Designing a minibinder against RNA polymerase subunit Rpo4

The target is Rpo4, a subunit of the DNA-directed RNA polymerase of TACK group archaea. Its sequence is: MPKEIVKEEEVTLPKVKKILELRQEMGELSYIQKVTLDYAIKLSKLPEEKAEALLEQLMNKASLPRPLAVQIVNVMPKTIDELRTILAGQSKVYLPSEMEKILSIINEFREES

The site combines the target's extended N-terminal segment with the neighboring helices. The binder has 66 residues and starts as: PLFDPEKLLAKGWTLTAKLYETKDDAFYLEVRMKGPDGTVYRLRFYVDSDDDEEEEEVEEEEEEEQ

Predicted complex (target, then binder):
């Protein structure tokens, strides 16, 4: 754990991938960095640029807190039931219309297969 | 490798990540893998480090299932 942290934030897996790809251009990754990049490559469902745009829309248009919005981007749920599973840990109850709006936003970014 | 990510996804594992910035403009990543049974694995490292302070940690979280 680093000491004197001045900023922390949840980041999407595509962002982790981008960070480590840029780091790799500067020199060989350590073992743990290579393992982490492999996970990020295999688990990312969007390019970093699109993932960041989706994250912003989830927070701004659907009013989601950042940790939840990041989790949604990482998972990219396909159905209301999958989305409900992610939302189930929250203290706020989401109405069906709110869940449909969230999924609609997600699907705008998913159109490329 | 510690884990096969495709097998972890198939078994309901999730990954989250946090990026920390230190006072000296260093960046530190923590990637947390949580299993459906509450097991948590953490990979932690400085982004610009050449490895000496990087650690791979394995912890089990005790979470109430209600």
């Amino acid at each position: 754990m680093p000491k004197e942290i001045v900023k922390e934030e949840e980041v999407t897996l595509p962002k982790v991938k981008k960070i480590l790809e840029l780091r790799q251009e500067m020199g060989e990754l350590s073992y743990i960095q290579k393992v982490t990049l492999d996970y990020a490559i295999k688990l990312s469902k969007l390019p970093e640029e699109k993932a960041e745009a989706l994250l912003e829309q989830l927070m701004n248009k659907a009013s989601l807190p950042r940790p939840l919005a990041v989790q949604i981007v990482n998972v990219m749920p396909k159905t209301i039931d999958e989305l409900r599973t992610i939302l189930a840990g929250q203290s706020k109850v989401y109405l069906p219309s709110e869940m449909e709006k969230i999924l609609s936003i997600i699907n705008e970014f998913r159109e490329e297969s | 490798p510690l884990f096969d990510p495709e097998k972890l996804l198939a078994k309901g594992w999730t990954l989250t990540a946090k990026l920390y910035e230190t006072k000296d403009d260093a960046f530190y990543l923590e990637v947390r893998m949580k299993g459906p049974d509450g097991t948590v694995y953490r990979l932690r490292f400085y982004v610009d480090s050449d490895d000496d302070e990087e650690e791979e940690e394995v912890e089990e979280e005790e979470e109430e299932e209600q």

At the outset, the binder's first strand pairs through backbone hydrogen bonds with the target stretch from Glu4 to Val11, while side chains from its sheet and helix rest against the target helices. Every structure and every effect on binding described here is computed, not measured. Each design is made from the best one so far, called the reference, and compared with it.

1. Replacing phenylalanine 45 with isoleucine gives weaker computed binding. On the binder's third strand, Phe45 lies against target Leu20, Ile32, Gln33 and Thr36, whereas Ile45 reaches only Gln33 and Thr36. Among other shifts, binder Val47 loses its backbone hydrogen bond to target Gln33. The smaller, branched side chain probably cannot span the helical surface that the ring covers. Phe45 stays.

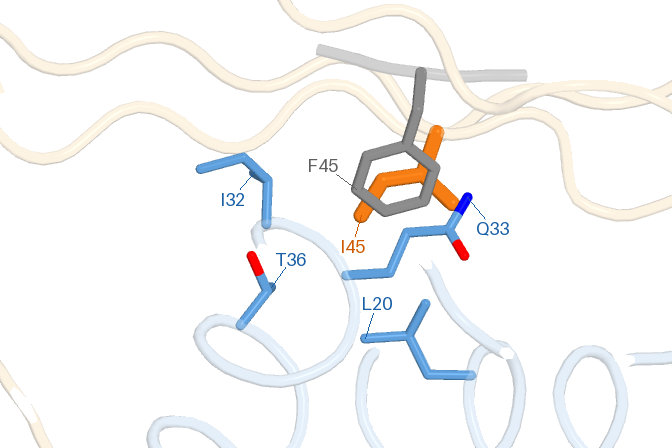
Phenylalanine 45 to isoleucine, with the old side chain gray, the new one orange, and target Leu20, Ile32, Gln33 and Thr36 blue. Throughout, dashed lines are the polar contacts of just the one model drawn; only those that persist from model to model count as bonds in the text.

2. The predicted effect of lysine 18 to isoleucine, glutamate 21 to aspartate and aspartate 51 to serine is unfavorable. On the first strand, Ile18 touches target Glu8 and Glu10 but cannot form the lysine's salt bridge to Glu8. Asp21 keeps the backbone pairing, with its packing moving from target Val6 to Lys7, and loop position 51 remains marginal. The whole binder also shifts. Losing a positive charge beside acidic residues may contribute, but the replacements cannot be judged separately, and none is kept.

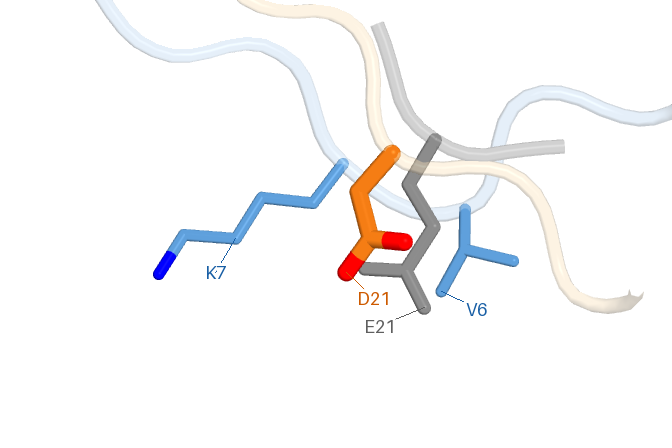
Glutamate 21 to aspartate, beside target Val6 and Lys7.

3. Consider tyrosine 20 to isoleucine with tyrosine 46 to histidine. Relative to the reference, modelled affinity is lowered. Ile20, on the first strand, retains target Ile5 but gives up Glu8. His46, on the third, keeps the backbone hydrogen bond to target Gln33 but no longer meets Pro2, which also loses contact with binder Tyr28. The smaller side chains plausibly leave the target's N-terminal segment less well covered. Both tyrosines stay.

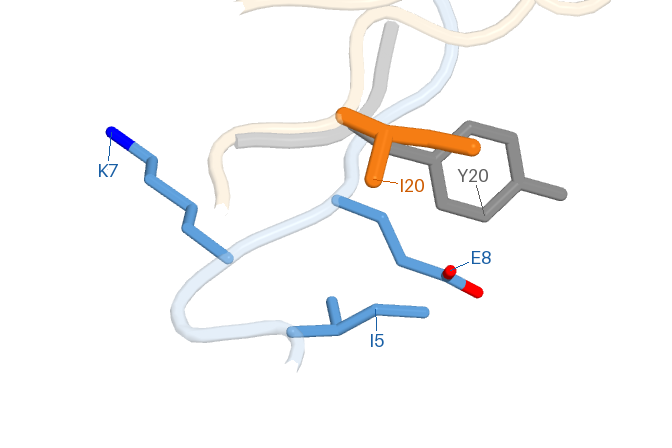
Tyrosine 20 to isoleucine, with target Ile5, Lys7 and Glu8.

4. The change is phenylalanine 3 to proline, and the predicted verdict is stabilizing for binding. This residue sits in the loop before the binder's helix, and its backbone hydrogen bonds to target Tyr39 in both versions. The contacts therefore do not explain the gain, although proline restricts backbone rotation and might steady the loop. This design becomes the reference.

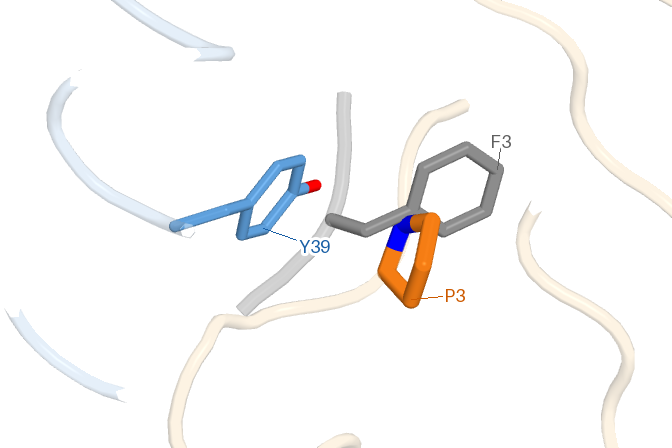
Phenylalanine 3 to proline, next to target Tyr39.

5. For leucine 9 to isoleucine, glutamate 21 to alanine and tyrosine 28 to phenylalanine, the computation gives weaker binding. Ile9 in the helix still meets target Leu43, and Phe28 on the second strand still meets target Met1 and Pro2. Ala21 preserves the strand pairing but loses its packing against target Val6. Nearby, binder Leu8 parts from target Leu43, and binder Thr22 from target Pro2. Small packing losses may add up, with no single replacement clearly responsible. The reference is unchanged.

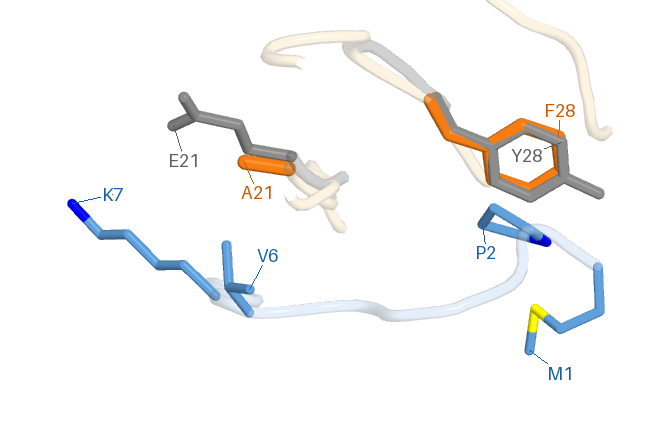
Glutamate 21 to alanine and tyrosine 28 to phenylalanine, with target Met1, Pro2, Val6 and Lys7.

6. Lysine 18 to arginine with valine 31 to phenylalanine has a favorable predicted effect. Arg18 keeps the salt bridge to target Glu8 and extends the charge pairing to Glu10. On the second strand, Val31 touches only target Thr36, while Phe31 also reaches Leu13 and Tyr39, although binder Leu15 loses its packing against target Leu43. The ring appears to fill hydrophobic space that valine leaves open, but this design alone cannot divide the credit. Both replacements are carried forward.

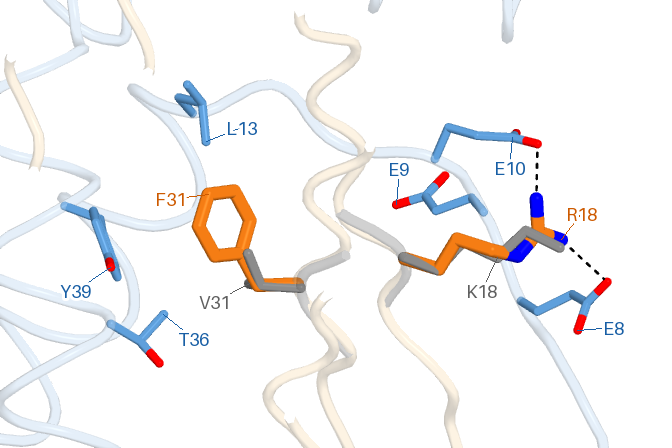
Lysine 18 to arginine and valine 31 to phenylalanine, with target Glu8, Glu10, Leu13, Thr36 and Tyr39.

7. Take arginine 18 to phenylalanine, phenylalanine 45 to leucine and serine 49 to threonine. Predicted affinity falls far below that of the reference. The binder cannot be placed reliably, so the new contacts are unknown. In the reference, Arg18 pairs with target Glu8 and Glu10, Phe45 covers the helical patch around target Ile32, and Ser49 in the loop only grazes target Arg23. Removing the charge and that ring together is a plausible cause. All three replacements are dropped.

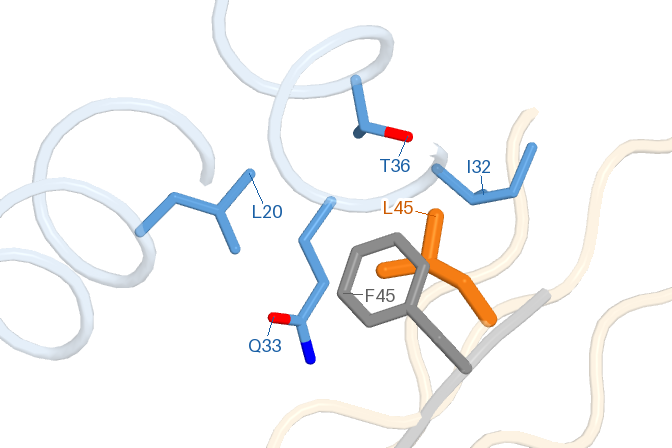
Phenylalanine 45 to leucine, with target Leu20, Ile32, Gln33 and Thr36.

8. Proline 3 to threonine with tyrosine 28 to valine is predicted to be strongly destabilizing for binding. Thr3 keeps the backbone hydrogen bond to target Tyr39, and Val28 holds target Pro2 but loses Met1. Binder Leu8 comes away from target Tyr39 and Leu43, and the binder's own Leu43 also leaves Tyr39. New contacts, including a salt bridge from binder Lys23 to target Glu4, do not compensate. A looser loop and a missing ring could both matter. Pro3 and Tyr28 stay.

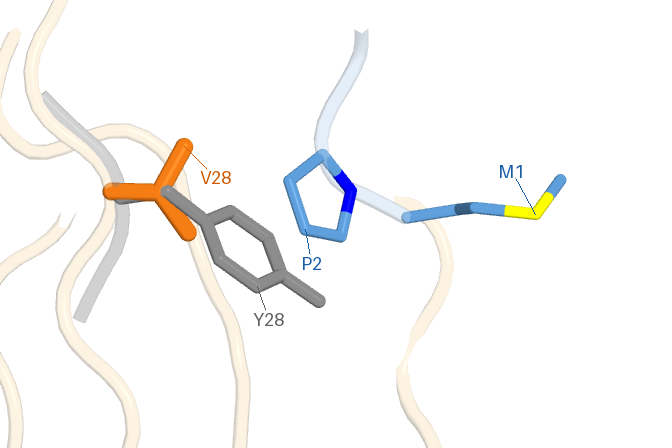
Tyrosine 28 to valine, beside target Met1 and Pro2.

9. Threonine 14 to valine, leucine 15 to valine and aspartate 50 to proline give tighter computed binding. On the first strand, Leu15 only brushes target Leu13, Leu43 and Asn74, whereas Val15 settles against the leucines. Neither position 14 nor loop position 50 has a lasting contact before or after. Valine favors strand conformations and proline stiffens loops, so a better organized backbone may accompany the closer packing. All three enter the reference.

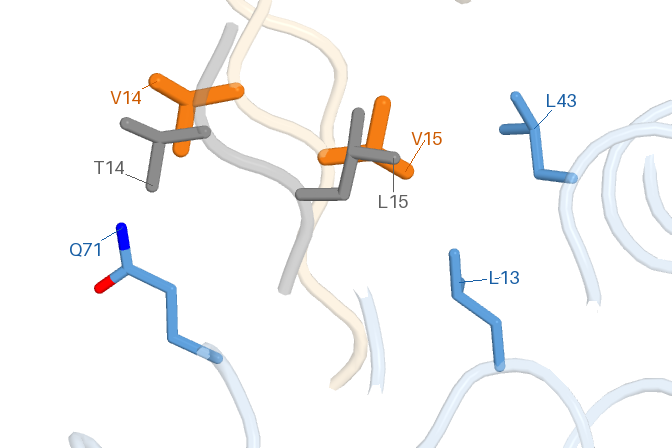
Leucine 15 to valine and threonine 14 to valine, with target Leu13, Leu43 and Gln71.

10. The expected effect of alanine 26 to arginine with aspartate 52 to glutamate is essentially null. Position 26 on the second strand and position 52 in the loop make no persistent contact with the target in either form, which probably explains the tolerance. Binder Pro50 picks up target Ser30 without evident benefit. The reference stands.

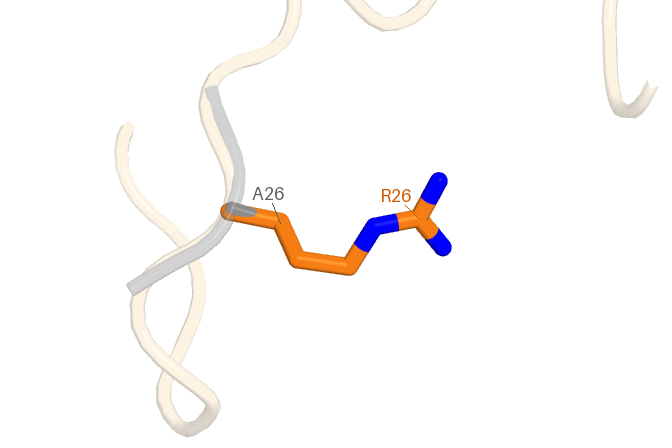
Alanine 26 to arginine, with no target residue near enough to draw.

11. Consider arginine 18 to lysine. Modelled affinity is neither appreciably raised nor lowered. Lys18 still lies against target Glu10, but the salt bridges to Glu8 and Glu10 disappear. Those bridges thus seem to contribute little, which points to Phe31 as the likelier source of the gain in design 6. Lysine is still positive, so a general attraction to this acidic strand may yet count. Arg18 is retained.

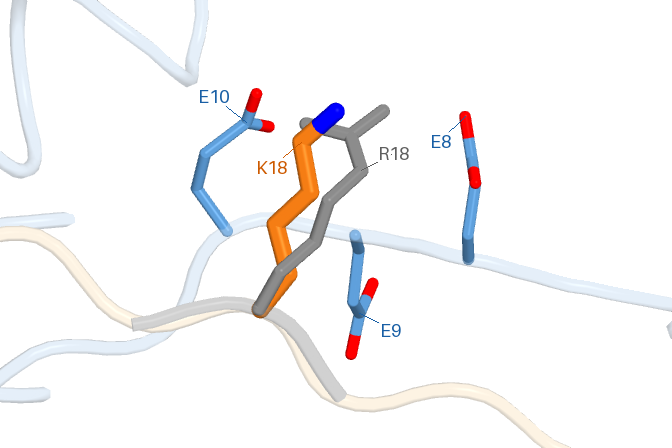
Arginine 18 to lysine, facing target Glu8, Glu9 and Glu10.

12. For aspartate 4 to glutamate, valine 15 to threonine and glutamate 21 to alanine, the predicted verdict is neutral. Loop position 4 stays at the fringe of target Tyr39. Thr15, similar in shape to valine, maintains the packing with target Leu13 and Leu43. Ala21 again loses packing against target Val6 while keeping its backbone bonds to Val6 and Lys7, suggesting that the main chain does most of the work there. None is adopted.

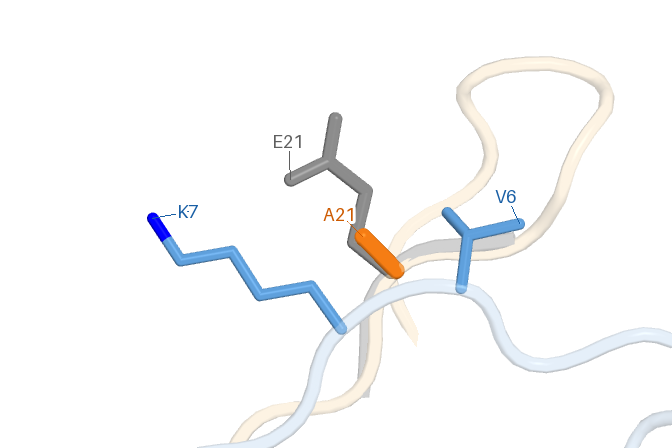
Glutamate 21 to alanine, alongside target Val6 and Lys7.

13. Tyrosine 46 to phenylalanine with valine 47 to glutamate gives weaker computed binding. Both positions keep their backbone hydrogen bonds. Phe46 trades target Pro2 for Lys3, and binder Tyr28 loses Pro2 as well, as in design 3. In the loop, Glu47 still lies along target Arg23 but forms no salt bridge and loses target Ile19, which binder Phe27 now touches. A carboxylate may suit this partly hydrophobic spot poorly, though the change around Pro2 could equally be responsible. Neither replacement is kept.

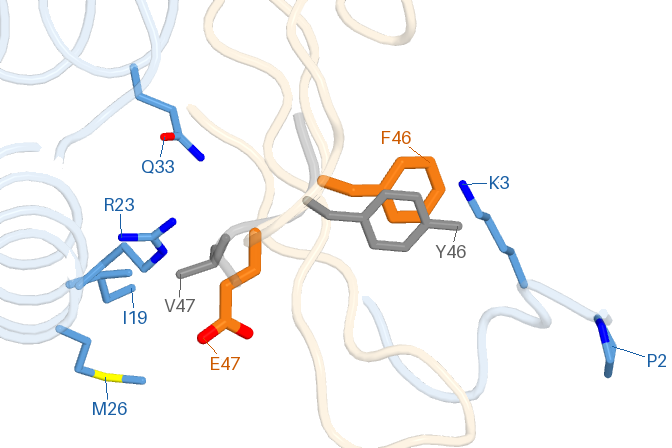
Valine 47 to glutamate and tyrosine 46 to phenylalanine, with target Pro2, Lys3, Ile19, Arg23 and Gln33.

14. Threonine 22 to valine with glutamate 55 to lysine has about no predicted effect. At the end of the first strand, Val22 meets target Pro2 just as threonine does, though binder Glu21 loses its packing with target Val6. On the fourth strand, Glu55 merely skims target Met1 and Ile32, and Lys55 has no stable contact, so the charge reversal probably has little to disturb. The reference remains.

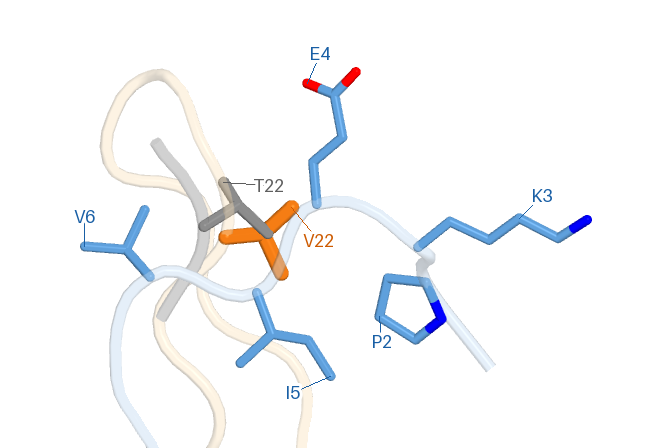
Threonine 22 to valine, with the target stretch from Pro2 to Val6.

15. Take glutamate 54 to arginine and glutamate 56 to aspartate. Expected affinity stays about level with the reference. Glu54, in the loop, hydrogen bonds to target Ser30 and rests against Ile32, and Arg54 does neither. Asp56 on the fourth strand takes up those same contacts, where Glu56 only approaches target Tyr31 and Ile32. One acidic residue may be standing in for another, or these contacts may be worth little. The pair is not carried forward.

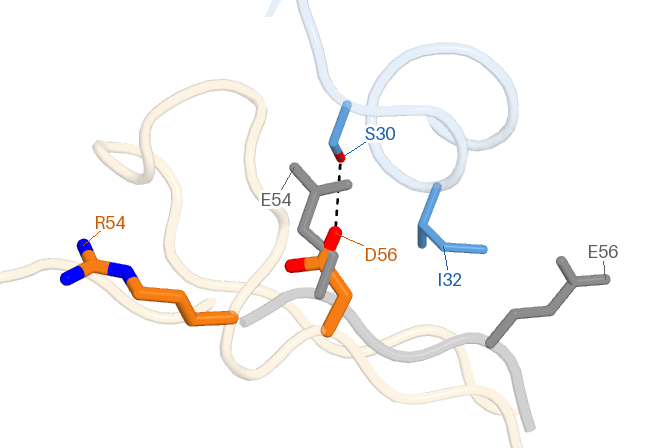
Glutamate 56 to aspartate and glutamate 54 to arginine near target Ser30 and Ile32, with the old binder overlaid on the new pose.

16. The change is threonine 22 to valine alone, and the computed verdict is neutral for binding. As in design 14, contact with target Pro2 persists while binder Glu21 stops packing against target Val6. The threonine hydroxyl appears dispensable when a side chain of similar shape takes its place. Thr22 stays.

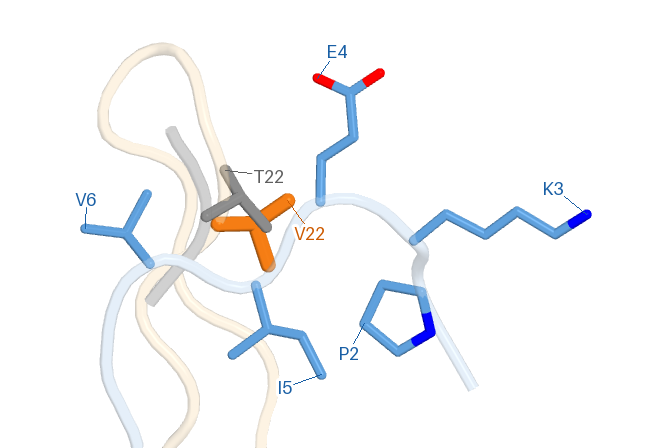
Threonine 22 to valine, near target Pro2, Lys3, Glu4, Ile5 and Val6.

The best overall is design 9, which is predicted to bind far better than the start and has a confidently modelled interface. It carries Pro3, Val14, Val15, Arg18, Phe31 and Pro50, and its sequence is: PLPDPEKLLAKGWVVTARLYETKDDAFYLEFRMKGPDGTVYRLRFYVDSPDDEEEEEVEEEEEEEQ

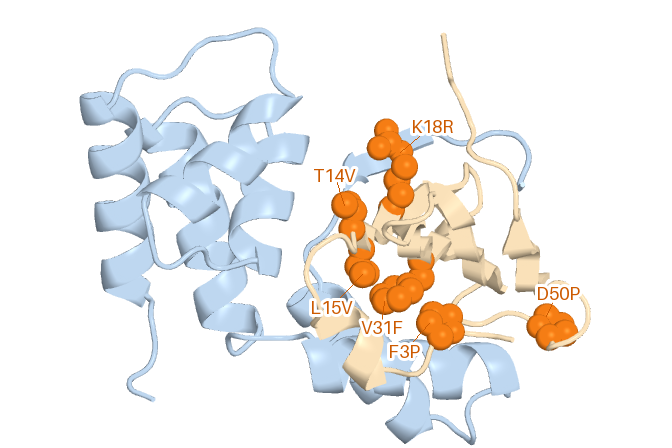
The final complex, with the target pale blue, the binder pale orange, and side chains that differ from the start as orange spheres.

Against this target, the predictions favor a binder that pairs with the N-terminal segment through the backbone of positions 17, 19, 21 and 23 and covers the adjacent helices with hydrophobic side chains. Phenylalanine suits binder positions 31 and 45, over the target surface around Leu13, Leu20, Thr36 and Tyr39. Compact, branched side chains suit position 15, against target Leu13 and Leu43, and valine suits position 47, against target Ile19. Tyrosines at binder positions 20, 28 and 46 cover the target's N-terminal end, and either arginine or lysine serves at position 18, beside target Glu8 and Glu10. Proline is favored at position 3, while Val14, Val15 and Pro50 are supported as a group.

The predictions argue against shrinking the binder's interface rings, placing a hydrophobic residue at position 18 or putting an acid at position 47, although only the cost of losing Phe45 is seen in isolation. Binder positions 4, 22, 26, 52 and 54 to 56 tolerate the replacements tried, with no predicted gain.